# A nanobody against an Enterococcus EIIB domain

A lone cysteine sat in a loop beside a histidine, marking out the site addressed here. The target was the EIIB subunit of a PTS transporter from Enterococcus, and the binder was a nanobody of 121 residues.

Target sequence: MDYAKLASDIILAVGKDNLIAAAHCATRLRLVLKDNTKVNQKALDENPNVKGTFKIDGQYQVIIGAGDVNFVYDELIKKLAFQSFQQTT

Starting nanobody: QVQLVESGGGLVQAGDSLRLSCAASGLTSSVTLLGWFRQAPGREREFVASINLRDGNTYGTDSVKGRFAISRDNAKNTMYLQMNSLKPEDTAVYYCAAMDPRYSEGGGFYWGQGTQVTVSS

Computed backbone of the complex, before any changes:
Amino acid sequence: MDYAKLASDIILAVGKDNLIAAAHCATRLRLVLKDNTKVNQKALDENPNVKGTFKIDGQYQVIIGAGDVNFVYDELIKKLAFQSFQQTT
Amino acid sequence: QVQLVESGGGLVQAGDSLRLSCAASGLTSSVTLLGWFRQAPGREREFVASINLRDGNTYGTDSVKGRFAISRDNAKNTMYLQMNSLKPEDTAVYYCAAMDPRYSEGGGFYWGQGTQVTVSS
């Protein structure tokens, strides 16, 4: 699995300017978006490394899988202006 | 360790104002965002407004933009949601949330217990 490519594909699908915050649990990215209706759902549904999506807890959740989600999350944060969030933690 | 306690909810009439408070304790330096979410009966919880703790920037969703204002008192670790021009559609339990990317066991989010806001027409 190419984690950097998957992170880029997810950012493109949700929209970089649409993303307010990102976290993850054991298997899922948990994204807070400005507008869930702006997500390119077809791009995520067709991505073989995306196992599913949910709109729950006020979040747009992307299922990656245990272990892999940690690396995808790290690449996602590297590609976003949110790097300052991670470096202060 | 992070604890969030909401207050200020109640029953009001359409057009009224209400201010919610979120008393936060145990915040670590890894918390990057504070926010408000709400859940109306029979609906999923939804994002309402947030404040970025690093730069102070705020965001409110289109449904509340211009009516609700999020703010923070850094000295008291308290976040507020000023709600003006309330509508019956704003009726919900309002939850305070803190996002900590290092808290993966909770999916990166701490939640308060909620405060009920009921807006009668």

Every structure and binding outcome below was predicted by computer rather than measured. Residues were numbered sequentially along each chain, not by an antibody numbering scheme.

On the target, a strand running from I20 through three alanines to H24 led into the loop bearing that cysteine, C25. The site also took in V32, K34 and the stretch from D57 to Q59.

The starting nanobody used both its framework and its CDR loops. In the framework, F37 lay against the target's V32 and G58, and F47 against I20 and V32. R45 rested on the target's D57 and made a backbone-to-backbone hydrogen bond with G58. From CDR2, Y59 met the target's I20 and K34. From CDR3, M99 covered A21, A22 and A23, and F109 met V32 and Q59. Each mutant carried one swap and was compared with the running best, initially this starting design.

## 1. Position 104 in CDR3

Swapping S to T at position 104 gave a better predicted binder. The serine had only brushed the target's H24, C25 and A26, whereas the threonine settled against H24. Threonine keeps the hydroxyl of serine and adds a methyl group, which probably supplied enough surface to turn a glancing contact into a firm one. This mutant became the running best.

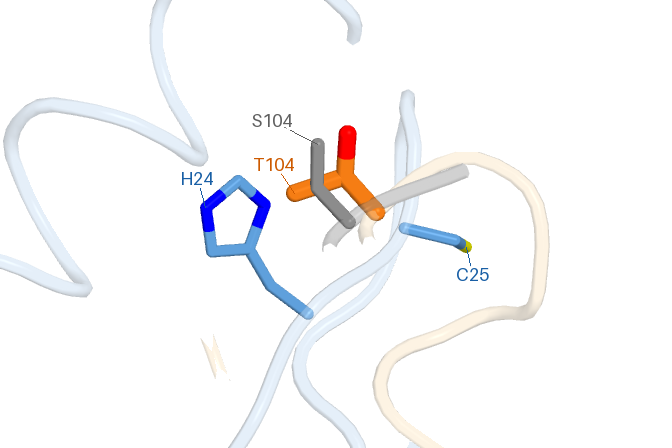
S to T at position 104 near the target's H24 and C25, with the old side chain in gray, the new one in orange and target residues in blue. These views use one predicted model apiece and draw its polar contacts as dashes; the description keeps to bonds found in a majority of the models.

## 2. Position 54 in CDR2

With R to T at position 54, the modelled interaction stayed about the same. The arginine had grazed T89, the target's last residue, and the shorter threonine made no lasting contact. That fleeting touch at the chain end apparently contributed little. The running best kept R54.

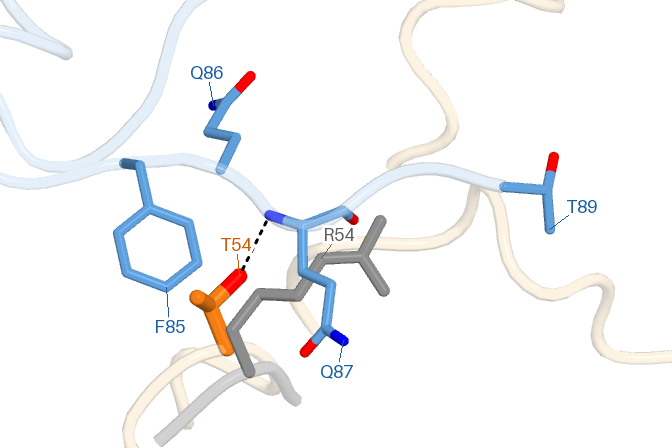
R to T at position 54, with the target's F85, Q86, Q87 and T89.

## 3. Position 33 in CDR1

The mutant with L to F at position 33 was expected to be a much weaker binder. The leucine had lightly touched the target's I20 and A21, and the phenylalanine pressed on both and reached V32 as well.

However, the nanobody shifted on the target. Its P101 and Y103 gained contacts with A23 and C25, respectively, but R45 lost its backbone hydrogen bond to G58, Y59 left K34, and T104 left H24. The ring suited the hydrophobic patch chemically, yet seemed too large to fit without displacing the rest of the interface. L33 stayed.

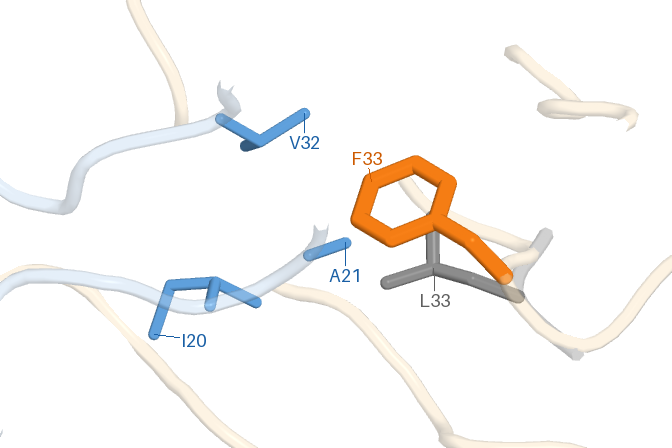
L to F at position 33, with the target's I20, A21 and V32.

## 4. Position 99 in CDR3

Changing M to F at position 99 made the modelled interaction far weaker. The phenylalanine covered the same target residues as the methionine, A21, A22 and A23, and the nanobody's F37 sat more firmly on V32. These contacts did not explain the loss. One possibility was that a broad, rigid ring fitted poorly over the alanines, where a flexible methionine could adapt. The swap was discarded.

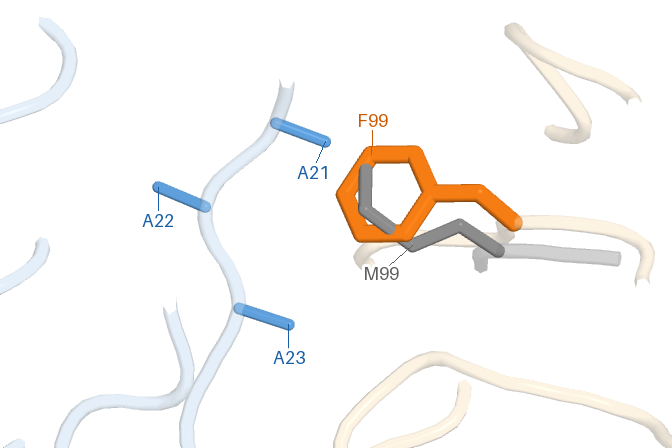
M to F at position 99, with the target's A21, A22 and A23.

## 5. Position 59 in CDR2

The swap of Y to D at position 59 was expected to hurt. Like the tyrosine, the aspartate contacted the target's I20 and K34, and it added a salt bridge to K34. The binding pose moved, bringing the nanobody's R45 against G58 and its F47 against K34, while T61 formed a hydrogen bond to the K34 backbone. M99 lost its contact with the target's A23.

A charged group is costly to strip of water, and an aromatic ring offers more surface to an isoleucine and to the hydrocarbon stem of a lysine. The salt bridge probably could not repay those costs. Y59 was retained.

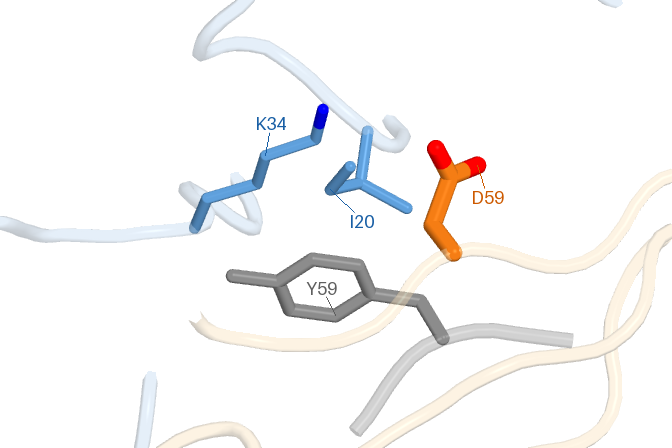
Y to D at position 59, with the target's I20 and K34.

## 6. Position 54 in CDR2

R to S at position 54 produced neither a better nor a poorer predicted binder. The arginine's faint contact with the target's T89 disappeared, and the serine found no regular partner. As with threonine, removing the length and positive charge seemed to matter little. The running best was unchanged.

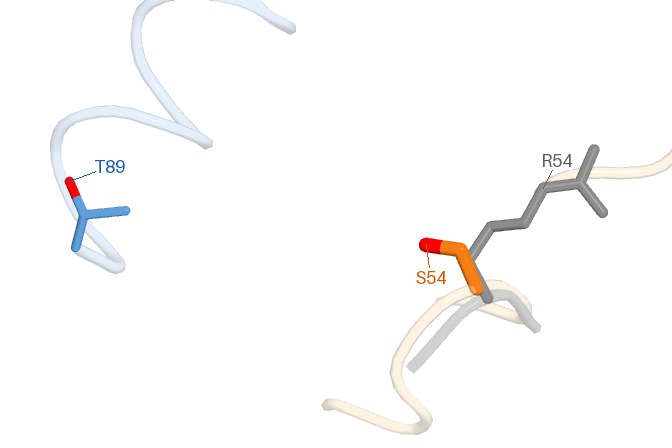
R to S at position 54, with the target's T89.

## 7. Position 108 in CDR3

Replacing G with F at position 108 yielded a far poorer predicted binder. The glycine had skimmed the target's A23 and H24, and the new ring lay against both of them and R30.

The nanobody again changed position. Its E44 met the target's K55, and its F47 moved off V32 toward the target's L33 and K34. R45 lost both its contact with D57 and its backbone hydrogen bond with G58. Glycine probably let CDR3 lie close to the target, and making room for a ring appeared to dislodge the framework. G108 was kept.

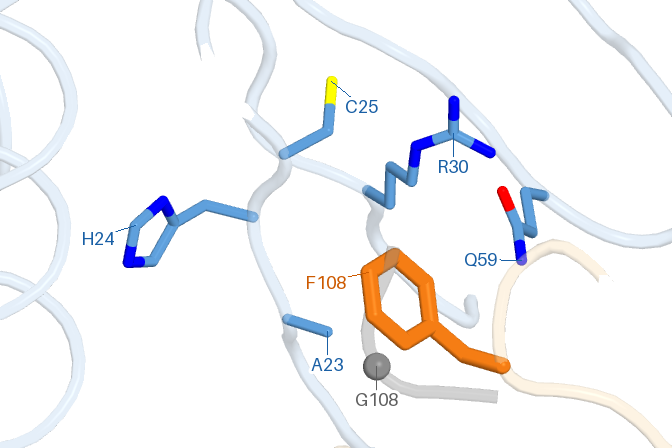
G to F at position 108, with the target's A23, H24, C25, R30 and Q59.

## 8. Position 104 in CDR3

The modelled interaction became much weaker with T to D at position 104. Where the threonine had rested firmly on the target's H24, the aspartate only grazed H24 and C25. Serine had also made only light contact, so the size of the loss suggested a further cost, perhaps from holding a negative charge near the surface without a salt bridge. T104 remained in the running best.

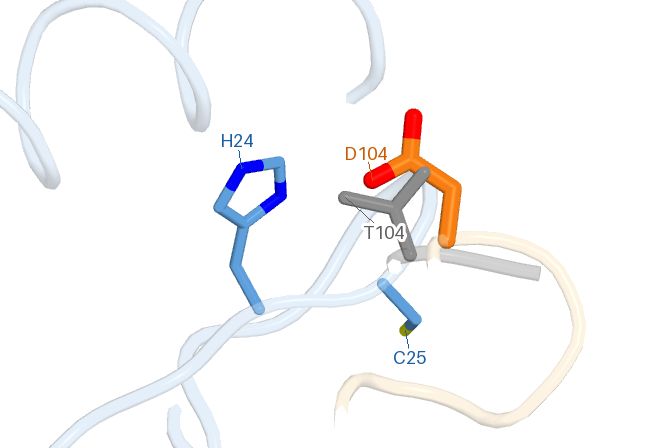
T to D at position 104, with the target's H24 and C25.

## 9. Position 99 in CDR3

The mutant carrying M to V at position 99 was expected to be a stronger binder. The valine made only light contact with the target's A21, A22 and A23, which the methionine had covered. Elsewhere, though, the nanobody's L33 closed onto I20 and its P101 onto Y73, a helix residue of the target.

A smaller hydrophobic side chain may have let the surrounding residues settle closer. That reading also fitted the phenylalanine result, since the predictions improved as position 99 shrank from F to M to V. This mutant, with both V99 and T104, became the running best.

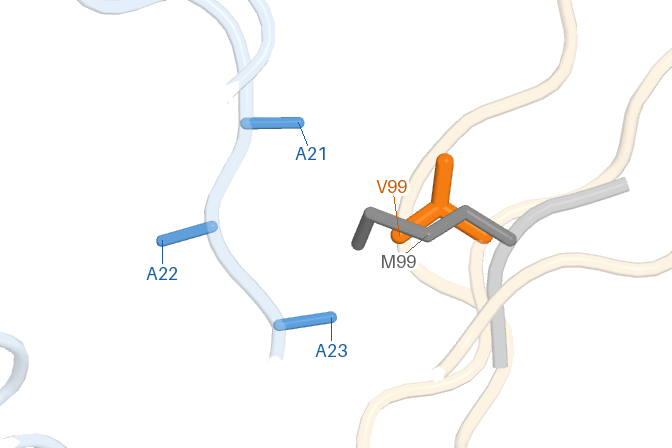
M to V at position 99, with the target's A21, A22 and A23.

## 10. Position 33 in CDR1

Swapping L to P at position 33 was expected to hurt badly. The leucine had been lying against the target's I20, and the proline made no persistent contact. The nanobody's L34 picked up A21 and its Y59 formed a hydrogen bond to the K34 backbone, but its E44 came close to the like-charged D57 of the target.

Proline has a shorter reach than leucine and lacks a backbone NH, so it may have both given up the hydrophobic contact and distorted the local backbone. Together with the phenylalanine mutant, this suggested a narrow tolerance for size and shape. L33 was retained.

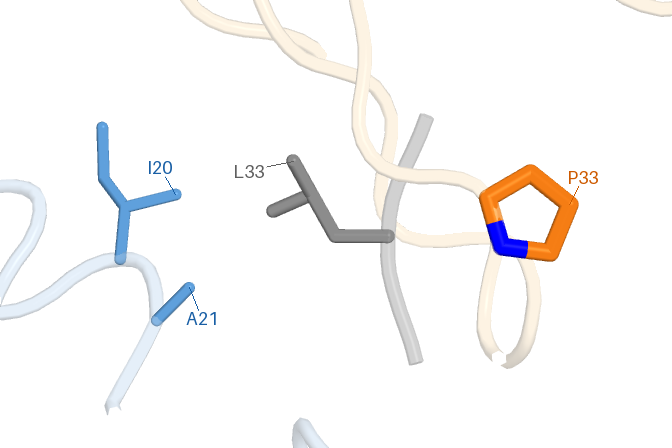
L to P at position 33, with the target's I20 and A21.

## 11. Position 54 in CDR2

After R to Q at position 54, the mutant was expected to bind about as well as the running best. In this background the arginine no longer kept any regular contact with the target, and neither did the glutamine. The agreement among three neutral polar replacements suggested that the position lay outside the working interface. The swap was not carried forward.

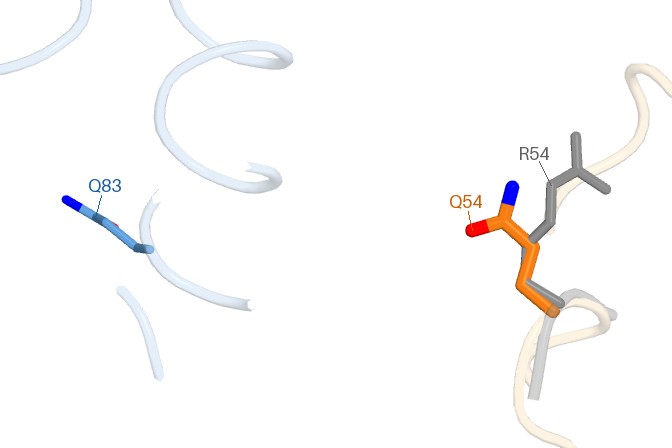
R to Q at position 54, with the target's Q83.

## 12. Position 102 in CDR3

Changing R to I at position 102 left the modelled interaction essentially unchanged. Neither side chain stayed in touch with the target, although the nearby P101 and T104 both did. The isoleucine apparently had no surface against which to bury itself, and R102 was kept.

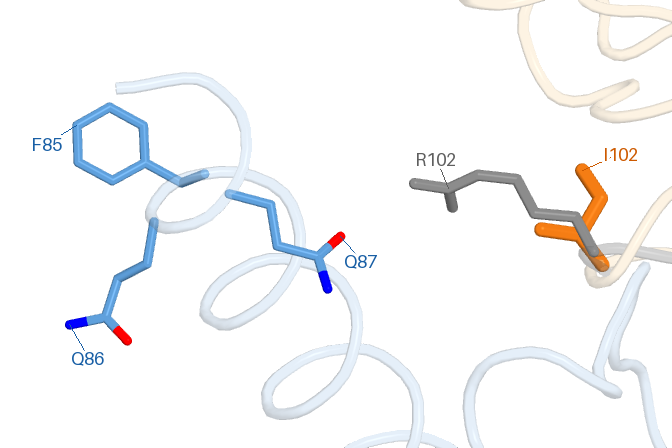
R to I at position 102, with the target's F85, Q86 and Q87.

## 13. Position 107 in CDR3

G to F at position 107 gave a poorer predicted binder. The glycine had lightly touched the target's A23, H24, C25 and R30. The phenylalanine leaned on C25 and R30, but the nanobody's T104 lost its hold on H24. The ring probably crowded the loop away from the histidine, trading a useful contact for less useful ones. G107 stayed.

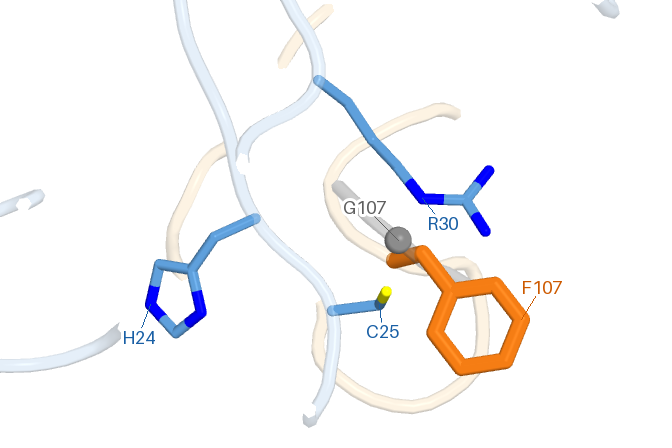
G to F at position 107, with the target's H24, C25 and R30.

## 14. Position 29 in CDR1

The swap of S to F at position 29 was expected neither to help nor to hurt appreciably. The serine had no stable contact with the target, and even the much larger phenylalanine found none. This part of CDR1 seemed too remote for added hydrophobic surface to count. The running best kept S29.

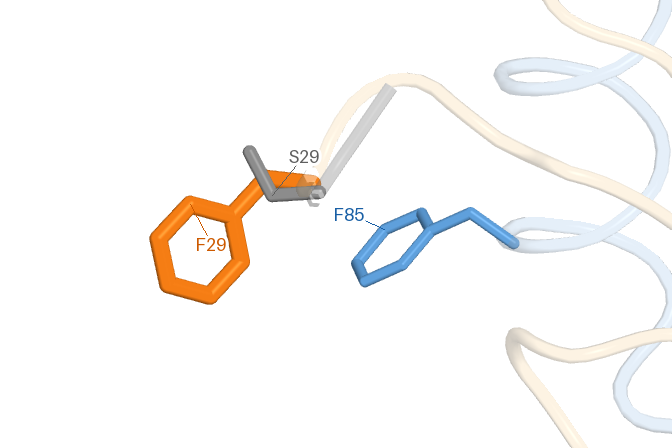
S to F at position 29, with the target's F85.

## 15. Position 108 in CDR3

With G to H at position 108, the nanobody was expected to be a far weaker binder. The histidine sat against the target's A23 and H24, which the glycine had only skimmed, and formed a hydrogen bond to the H24 backbone. The nanobody's F109 also gained A23.

In exchange, L33 came away from the target's I20 and T104 from H24, both contacts that had accompanied earlier predicted gains. Since a polar ring and a nonpolar one had each fared badly here, bulk or the loss of glycine's backbone freedom was the likely cause. G108 remained.

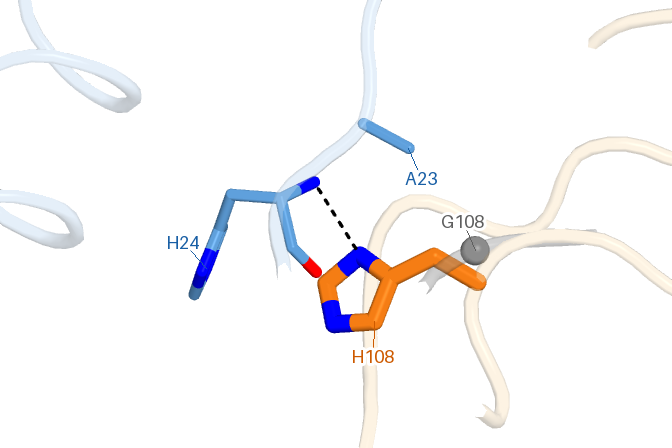
G to H at position 108, with the target's A23 and H24.

## 16. Position 102 in CDR3

R to T at position 102 resulted in a comparable predicted binder. Like the arginine, the threonine formed no lasting contact with the target. Charged, hydrophobic and small polar side chains had all behaved alike here, as would be expected of a position facing solvent. The running best stood.

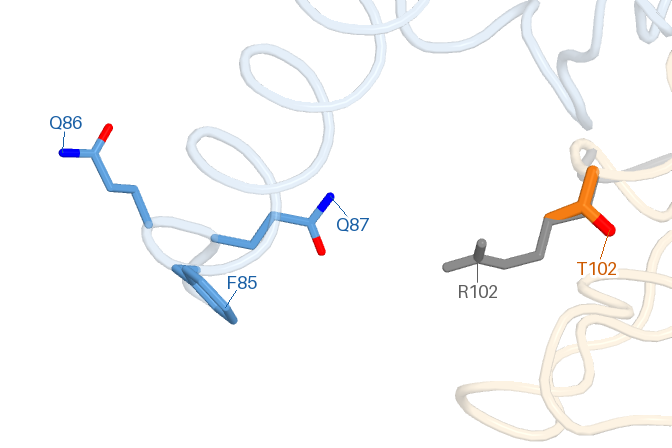
R to T at position 102, with the target's F85, Q86 and Q87.

## The final design

The best design overall was mutant 9, which combined S to T at position 104 with M to V at position 99. It was a far better predicted binder than the starting nanobody, and its interface was modelled with confidence.

Final nanobody: QVQLVESGGGLVQAGDSLRLSCAASGLTSSVTLLGWFRQAPGREREFVASINLRDGNTYGTDSVKGRFAISRDNAKNTMYLQMNSLKPEDTAVYYCAAVDPRYTEGGGFYWGQGTQVTVSS

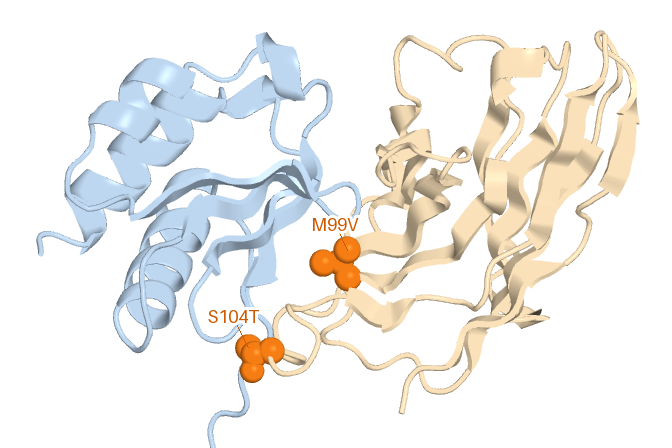
The whole final complex, with the target in pale blue, the nanobody in pale orange and the side chains that differ from the start as orange spheres.

## What this target wanted from a binder

The predictions favored hydrophobic cover for the target's I20 and V32. The nanobody's L33, F47 and Y59 met I20, while F37, F47 and F109 met V32. Leucine was preferred to phenylalanine or proline at position 33, and tyrosine to aspartate at position 59. The binder's R45 held the target's D57 and G58, and P101 met Y73. Positions 37, 45, 47, 101 and 109 were never varied, so their importance rested on modelled contacts alone.

Along the target's stretch from A21 to C25, the predictions favored small side chains on the binder: valine at position 99, neutral threonine at 104 against H24, and glycine at 107 and 108. The swaps tried at positions 29, 54 and 102 made little difference.

The features to avoid were rings at positions 33, 99, 107 and 108, proline at 33, and aspartate at 59 or 104. In these models, a new local contact, even a salt bridge or hydrogen bond, did not pay when it came with the loss of established contacts elsewhere.